# Shaping an antibody Fv against Flammeovirga ThiS

The surface covered by this antibody Fv centered on a short helix and the loop that follows it in ThiS, a thiamine biosynthesis protein from Flammeovirga. A patch of strands lay on one side and a second helix on the other.

Target sequence: MNITVNNKSVSLPSAYSIAQLLEHMNISVARGTVAVAINDEIISKDLWEKHAITENDHVTIVAPAQGG

Starting Fv: VH: QVQLVQSGAEMKKPGSSVKVSCKASGGIFENNAVDWVRQAPGQGLEWMGGIHEFLGLIKYAEKFQGRLTITADRATNTAYMELSSLRFEDTAIYYCARSENGLALGVFNQYWGQGTLVTVSS VL: DIVMTQSPLSLPVTPGEPASISCRSNQSLKYFKTNDKLNWYLQRPGQSPQVLIYFATNQYPGVPDRFSGSGSGTDFTLKISRVEAEDVGVYYCMQYLQEPHTFGPGTKVDIK

Co-folded model of the target and the binder:
Amino acid sequence: MNITVNNKSVSLPSAYSIAQLLEHMNISVARGTVAVAINDEIISKDLWEKHAITENDHVTIVAPAQGG
Amino acid sequence: QVQLVQSGAEMKKPGSSVKVSCKASGGIFENNAVDWVRQAPGQGLEWMGGIHEFLGLIKYAEKFQGRLTITADRATNTAYMELSSLRFEDTAIYYCARSENGLALGVFNQYWGQGTLVTVSS
Amino acid sequence: DIVMTQSPLSLPVTPGEPASISCRSNQSLKYFKTNDKLNWYLQRPGQSPQVLIYFATNQYPGVPDRFSGSGSGTDFTLKISRVEAEDVGVYYCMQYLQEPHTFGPGTKVDIK
């Protein structure tokens, strides 16, 4: 399966949920939570375990700004 | 085959700084985290900090805040750590660890460098 | 911080005998109810750590079949079905669910 994450090509071995994608990319979800959008639609954290990523999805991962 | 090669051993005096490099070759290192782990003589493994290269997020263990700087150069697949204000208790072997995120496994910290001995003595 | 403990801390073995090492965390290591973010490493004398088991139960490719991992949540076990001389070293569990990543104190396996 081929997708983009922050405009970079990523090849996944199978269909992943958002949660599985974040695990595949070694992204911590503790303090400093990221936001995820698929095809410009923000997907709430409550849905990450169930939301399937499909072929050619455009995934955007936004890290929290450390502005203090 | 994947290799992590670290810079050579260092002899340092208290109060000085050390910079250790870790160059990766032979693999695909997209979207990787790099961890730095040290081991004092006769002691266990201690996580110092890490960098998520894709997101640019850097985390330090609280005890190293203010003394440790972690950077990475994606063009050369090289990560660096710099530890300042060295003390005798900073004598340790310093390891880098990386994941290969190519097509398959996503096994966290599956590759380790050979280690860099840093000795702090007067 | 997630605290990792191991028992025993020292494990003298006779070659050919089984060995079992326990690792415990003070909170669940399950990531979104998918995988336990726990790896097992072996550090042979004078060498860097090497991964044996990932996601608590998955044998890393090329690791001998005598090594197996079990457990979930907070309680994990590494088993060596028949210890060989080359298995001497210190075994560490490590959690990477959250930062700081933390290791158990290590279990030294040695020939008695």

All structures and effects on binding described here came from prediction, not from laboratory tests. H: and L: mark the antibody's heavy and light chains, unprefixed residues belong to the target, and numbering is sequential along each chain.

At the start, CDR-H2 covered the hydrophobic Val5, Met25, Ile27 and Ile61, while CDR-L1 reached from Ala19 and Glu23 to Trp48 and Glu49. Each design was compared with the parent sequence, the best one so far.

## Design 1: H:Phe108 to Leu, L:Lys33 to Arg

Our calculations indicated that these changes disfavored complex formation. H:Phe108 had packed against Asn26, and L:Lys33 had grazed Glu49. Arginine might seem a natural partner for glutamate, but the variant had no reliable pose to examine.

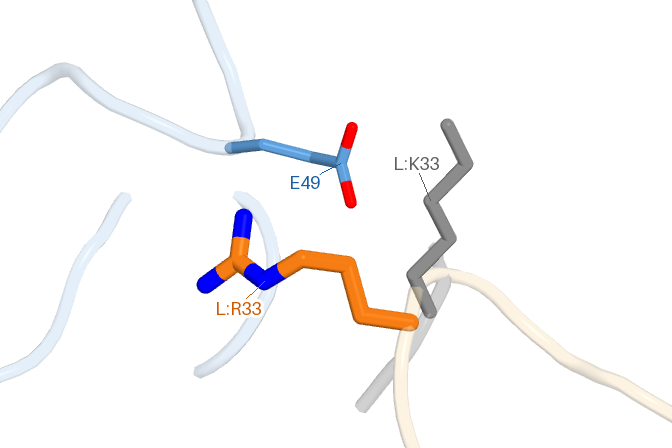
L:Lys33 to Arg near Glu49, overlaid on the parent's pose, with the old side chain gray, the new one orange and target residues blue. These views use one predicted model apiece and draw its polar contacts as dashes; the text follows the consensus of the predictions, so the two can differ.

## Design 2: H:Ala104 to Glu, L:Lys33 to Thr

This pair strengthened predicted binding. Where lysine had only brushed Glu49, L:Thr33 packed against it and formed hydrogen bonds through both backbone and side chain. A short hydroxyl-bearing residue probably suited this close approach. H:Glu104 made no steady contact, although its contribution could not be separated. Both changes entered the parent sequence.

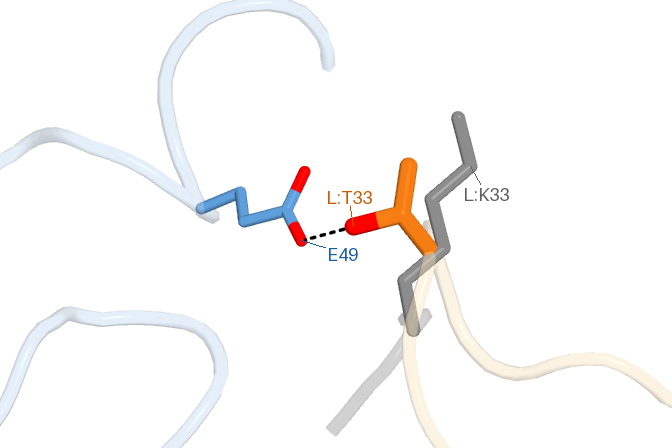
L:Lys33 to Thr beside Glu49.

## Design 3: H:Glu53 to Asp, H:Phe54 to Tyr, H:Glu100 to Asn, L:Leu97 to Phe

These changes appeared detrimental to computed binding, and the binder could not be placed with confidence. H:Phe54 had rested on Val5, Lys8, Val10 and Met25, a largely nonpolar patch where an added hydroxyl may have been unwelcome. H:Glu100 and L:Leu97 had also made backbone hydrogen bonds, leaving the cause uncertain.

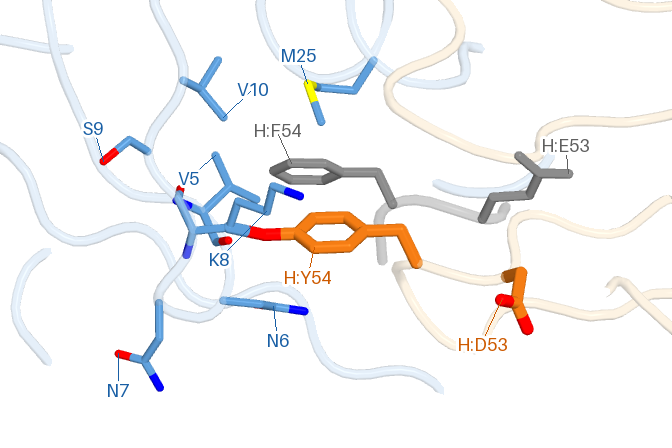
H:Phe54 to Tyr and H:Glu53 to Asp near Val5, Lys8, Val10 and Met25.

## Design 4: H:Asn101 to Gly, H:Phe108 to Leu, L:Phe32 to His, L:Phe55 to Leu

This variant was predicted to perform far worse than the parent sequence, with no dependable pose. Both heavy-chain residues had contacted Asn26, and glycine had no side chain to offer it. The more polar histidine may also have replaced L:Phe32 poorly against Ala19 and Trp48.

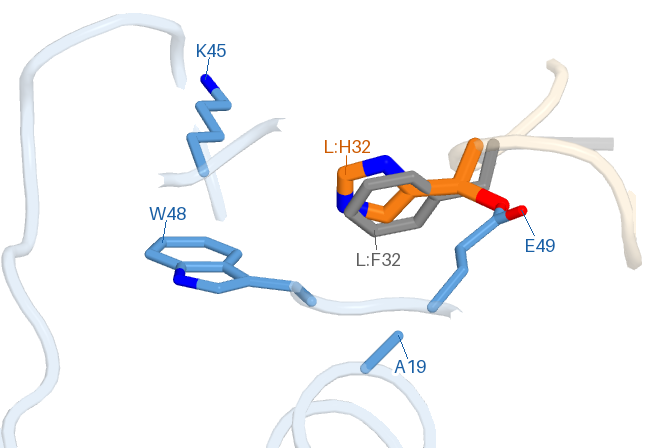
L:Phe32 to His near Ala19, Lys45, Trp48 and Glu49.

## Design 5: H:Lys59 to Ile, H:Asn101 to Gln, L:Tyr31 to Phe, L:Glu99 to Leu

In the model, these changes left the Fv worse at binding. L:Phe31 still packed on Ala19 and Glu23 but lacked the hydroxyl to bond with the Ala19 backbone. The longer H:Gln101 lost asparagine's hydrogen bond to Asn26. The two new aliphatic residues added little contact to offset these losses.

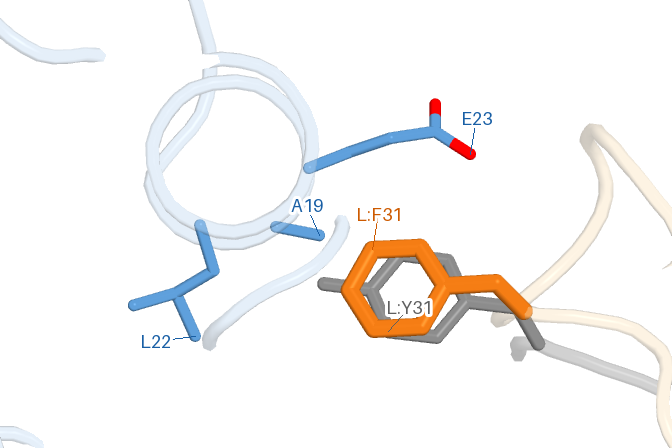
L:Tyr31 to Phe beside Ala19, Leu22 and Glu23.

## Design 6: H:Leu55 to His, H:Leu103 to Ile, H:Phe108 to Tyr, L:Leu97 to Ile

Predicted binding trailed far behind that of the parent sequence. H:Leu55 had packed on Asn6 and Ile27, and H:Leu103 on Tyr16, Gln20 and Glu23. Added polarity or altered branching could have disturbed these fits, but no trustworthy pose emerged.

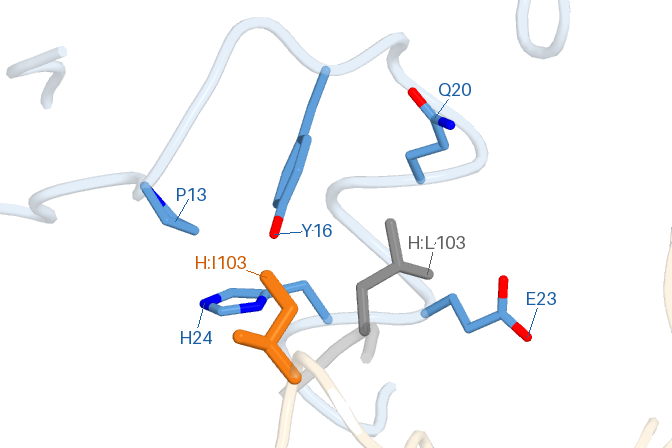
H:Leu103 to Ile near Tyr16, Gln20 and Glu23, overlaid on the parent's pose.

## Design 7: H:Leu103 to Pro, L:Phe32 to Leu

Our calculations indicated that this pair was roughly neutral. H:Pro103 only grazed Tyr16, and L:Leu32 packed on Lys45 and Glu49, giving up Ala19 and Trp48. New packing by H:Leu105 on Gln20 and L:Phe55 on Glu23 may have compensated. The parent sequence was retained.

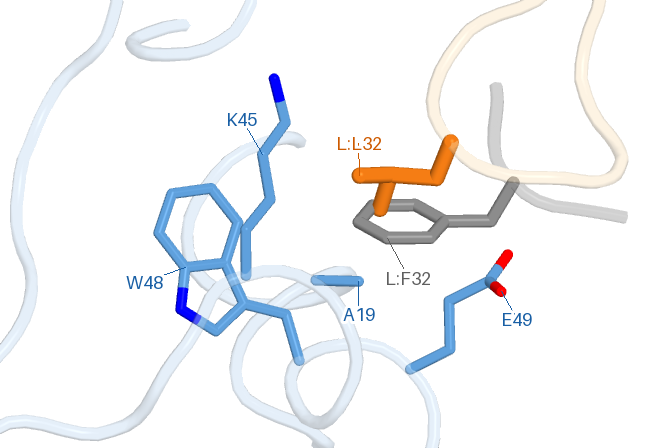
L:Phe32 to Leu near Ala19, Lys45, Trp48 and Glu49.

## Design 8: L:Phe32 to Ser, L:Glu99 to Ser

The two serines greatly weakened predicted binding, and the pose became uncertain. L:Glu99 had packed on Ser28, while L:Phe32 had spanned Ala19, Trp48 and Glu49. Serine was probably too small to cover that surface.

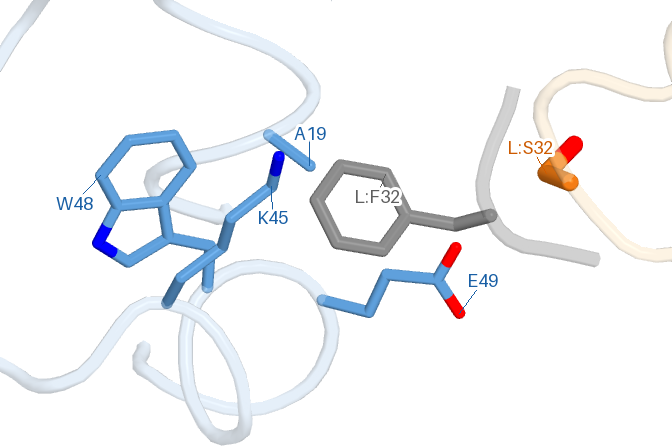
L:Phe32 to Ser near Ala19, Trp48 and Glu49.

## Design 9: H:His52 to Phe, L:Leu97 to Tyr

These changes appeared harmful to modelled binding. H:Phe52 packed on Met25 and Ile27 but could not keep histidine's hydrogen bond to the Met25 backbone. L:Tyr97 lost the backbone pairing with Val29. The added ring surface apparently did not make up for the missing bonds.

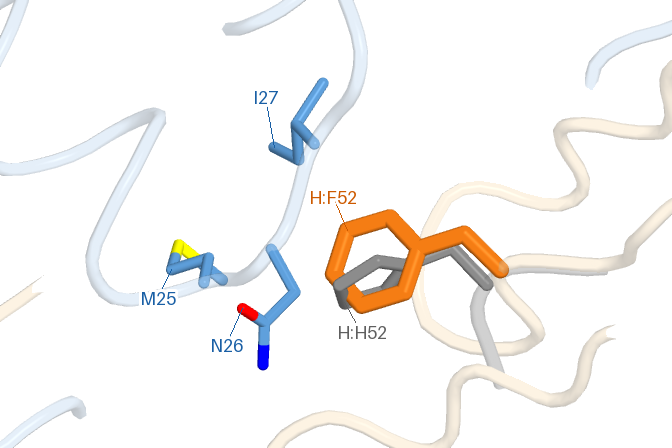
H:His52 to Phe beside Met25, Asn26 and Ile27.

## Design 10: H:Asn31 to Phe, H:His52 to Asn, H:Phe108 to Arg, L:Gln98 to Glu

This variant was predicted to perform far better than the parent sequence. H:Phe31 extended the packing on Met25 to Val10, and its backbone bonded to Asn26. The amide of H:Asn52 reached the backbones of both Met25 and Asn26, where histidine had bonded only to Met25. L:Glu98 traded packing on Ala30 for a salt bridge with Arg31, while H:Arg108 merely brushed Asn26.

Hydrophobic cover, backbone bonding and charge pairing may all have helped, but none was tested alone. All four changes entered the parent sequence.

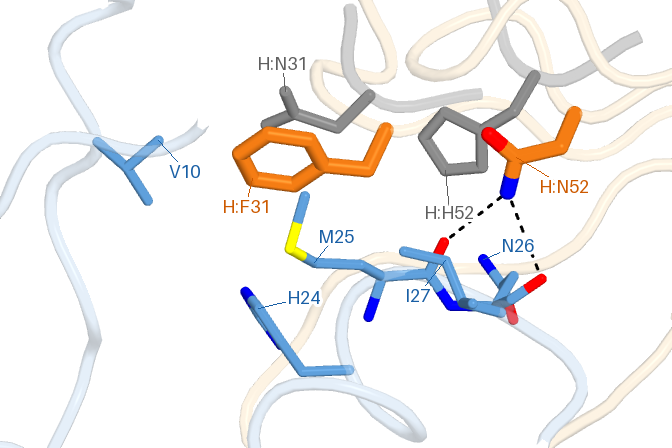
H:Asn31 to Phe and H:His52 to Asn near Val10, Met25 and Asn26.

## Design 11: H:Gly102 to Phe, H:Arg108 to Asn, L:Leu97 to Phe, L:Glu98 to Phe

In the model, these changes left the Fv much worse at binding, without a credible pose. Phenylalanine could not sustain the salt bridge from L:Glu98 to Arg31. The other three positions had made only glancing contacts, though new rings might have crowded their loops.

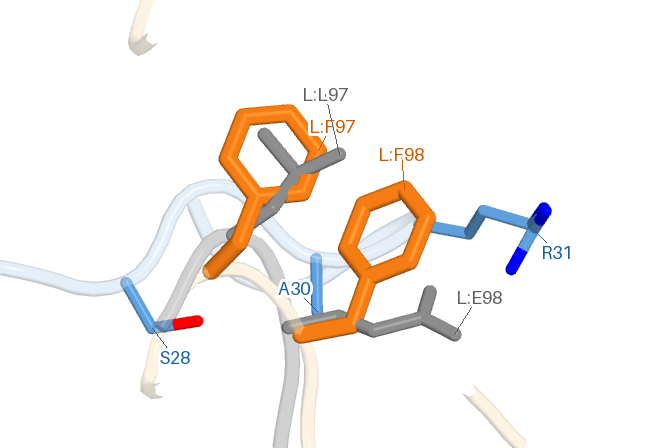
L:Glu98 to Phe and L:Leu97 to Phe near Ser28, Ala30 and Arg31.

## Design 12: H:Phe31 to Tyr, H:Leu55 to Gln, L:Tyr31 to Phe, L:Phe32 to Asp

Computed binding fell far short of the parent's, and no pose was reliable. The heavy-chain changes added polar groups where the parent had packed on Val10, Met25, Ile27 and Ile61. The light-chain changes removed the L:Tyr31 hydroxyl and introduced a negative charge that Glu49 might repel.

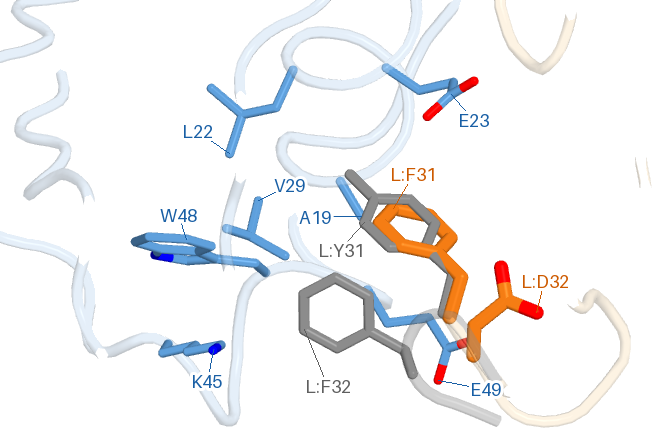
L:Tyr31 to Phe and L:Phe32 to Asp near Ala19, Glu23, Trp48 and Glu49, overlaid on the parent's pose.

## Design 13: H:Leu57 to Asn, L:Tyr31 to Glu, L:Phe32 to Ser, L:Thr33 to Val

Our calculations indicated that this set strongly disfavored complex formation. The pose shifted, both CDR-L1 rings lost their broad packing, and H:Asn57 only grazed Ala63. L:Ser32 bonded to Glu49, but L:Val33, shaped like threonine without its hydroxyl, lost its hydrogen bonds there.

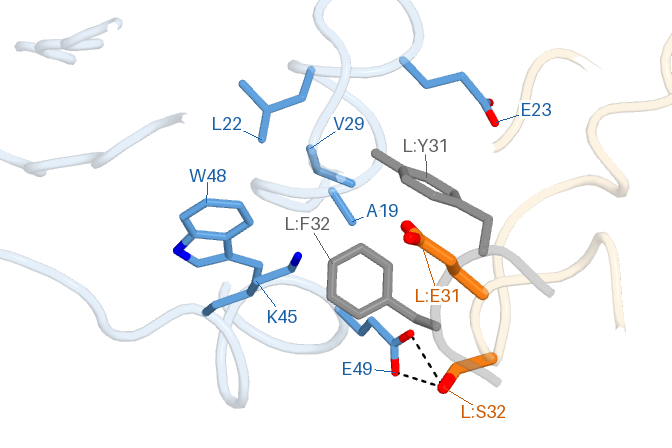
L:Tyr31 to Glu and L:Phe32 to Ser near Ala19, Val29, Trp48 and Glu49.

## Design 14: H:Asn52 to His, H:Phe54 to Gly, H:Leu57 to Val, L:Phe32 to Met

These changes sharply weakened predicted binding and shifted the pose. L:Met32 kept most of the ring's contacts, but H:Gly54 gave up all packing on Val5, Asn6, Lys8 and Met25, plausibly the largest loss. H:His52 no longer bonded to Asn26, and the shorter H:Val57 scarcely reached Ala63.

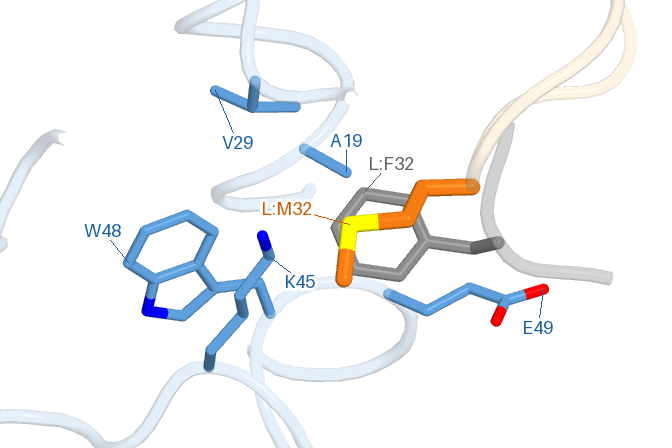
L:Phe32 to Met near Ala19, Lys45 and Trp48.

## Design 15: H:Ala33 to Ser, L:Thr34 to Gly

This pair appeared highly detrimental to computed binding. H:Ser33 only grazed Asn26, where alanine had packed, and L:Gly34 lost a faint contact with Glu49. Hydrogen bonds from H:Asn52 to Asn26 and H:Gly106 to Glu23 disappeared, while others formed. The contacts did not readily explain so large a drop.

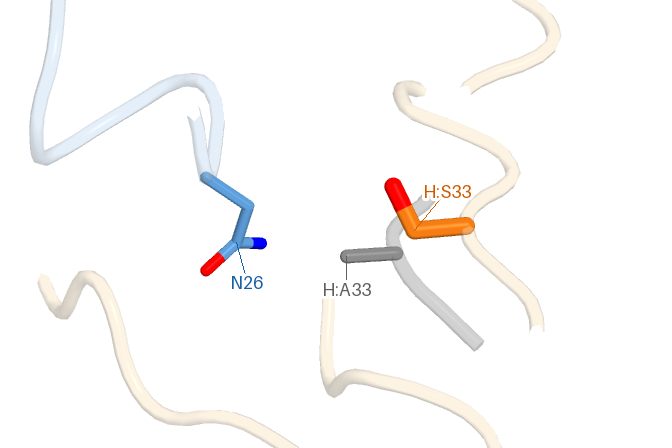
H:Ala33 to Ser beside Asn26.

## Design 16: H:Gly106 to Lys, L:Thr33 to Tyr

This variant was predicted to perform far worse than the parent sequence. H:Lys106 packed on His24 but lost glycine's backbone bond to Glu23, and neighboring H:Leu105 left Tyr16 and Gln20. L:Tyr33 lost hold of Glu49. Both positions seemed to suit small residues.

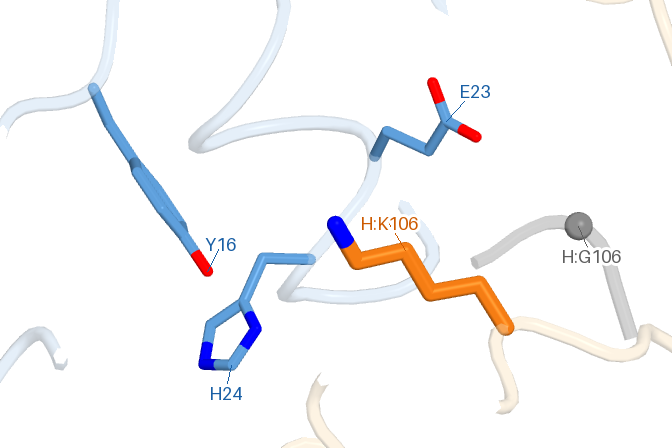
H:Gly106 to Lys near Tyr16, Glu23 and His24, with the parent overlaid on the new pose.

## Design 17: H:Asn101 to Ser, L:Phe32 to Leu

In the model, this pair left the Fv worse at binding. H:Ser101 lost the packing on His24, L:Leu32 kept only Lys45, and several contacts with Asn26 vanished. The same leucine had been tolerated in design 7, so the accompanying change or the different parent may have mattered.

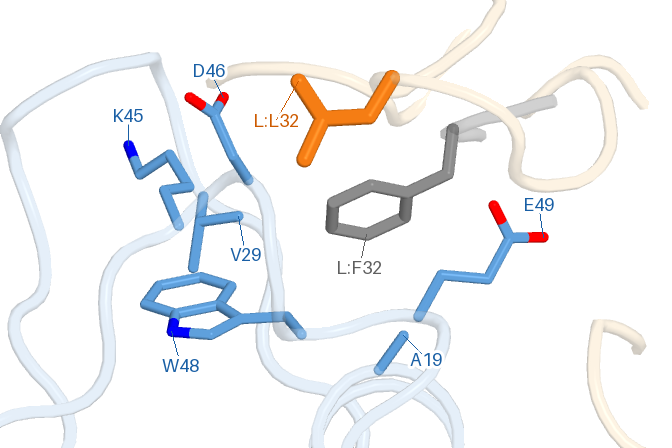
L:Phe32 to Leu near Ala19, Lys45, Trp48 and Glu49.

## Design 18: H:Arg108 to Ser, L:Tyr31 to Leu

Predicted binding lagged far behind that of the parent sequence. L:Leu31 packed on Val29 and Lys45 but lost tyrosine's hold on Ala19 and Glu23, probably for lack of both ring and hydroxyl. H:Ser108 gave up only a light touch on Asn26.

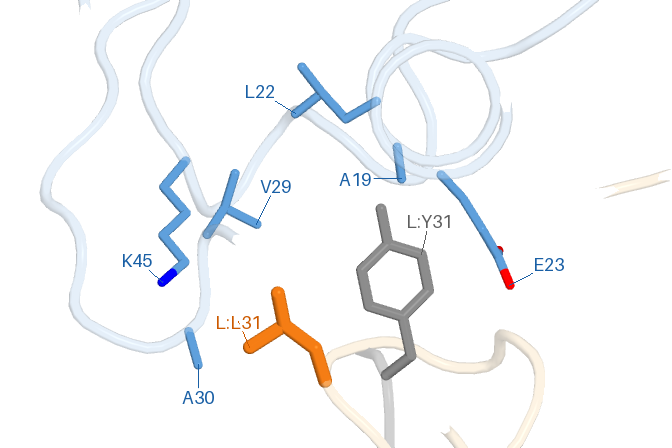
L:Tyr31 to Leu near Ala19, Glu23, Val29 and Lys45.

## What the predictions favored on ThiS

Design 10 was the best overall, with far better predicted binding than the starting Fv and a moderately confident interface. It carried H:Asn31 to Phe, H:His52 to Asn, H:Ala104 to Glu, H:Phe108 to Arg, L:Lys33 to Thr and L:Gln98 to Glu.

Final Fv: VH: QVQLVQSGAEMKKPGSSVKVSCKASGGIFEFNAVDWVRQAPGQGLEWMGGINEFLGLIKYAEKFQGRLTITADRATNTAYMELSSLRFEDTAIYYCARSENGLELGVRNQYWGQGTLVTVSS VL: DIVMTQSPLSLPVTPGEPASISCRSNQSLKYFTTNDKLNWYLQRPGQSPQVLIYFATNQYPGVPDRFSGSGSGTDFTLKISRVEAEDVGVYYCMQYLEEPHTFGPGTKVDIK

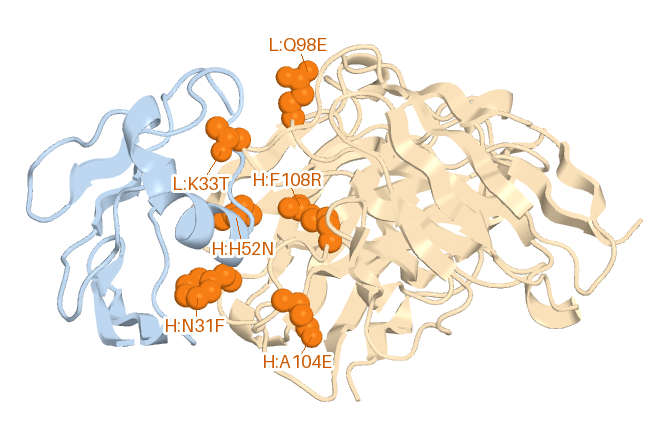
The final complex, with the target pale blue, the binder pale orange and the changed side chains as orange spheres.

Because changes always came in groups, each preference remained an inference. The predictions favored hydrophobic cover from H:Phe31, H:Phe54 and H:Leu55 over Val5, Val10, Met25, Ile27 and Ile61, with H:Leu105 along the central helix. They favored L:Tyr31 against Ala19 and Glu23, and a large nonpolar residue such as L:Phe32 toward Trp48.

The preferred polar contacts were an amide at H:52 for the Met25 and Asn26 backbones, a threonine at L:33 for Glu49, and an acid at L:98 for Arg31. Small residues at H:33 and H:106 sat close to Asn26 and Glu23.

The predictions argued against stripping away the interface rings, adding polar groups over the hydrophobic patch, enlarging the small close-fitting residues, and trading hydrogen bonds or the Arg31 salt bridge for bulk.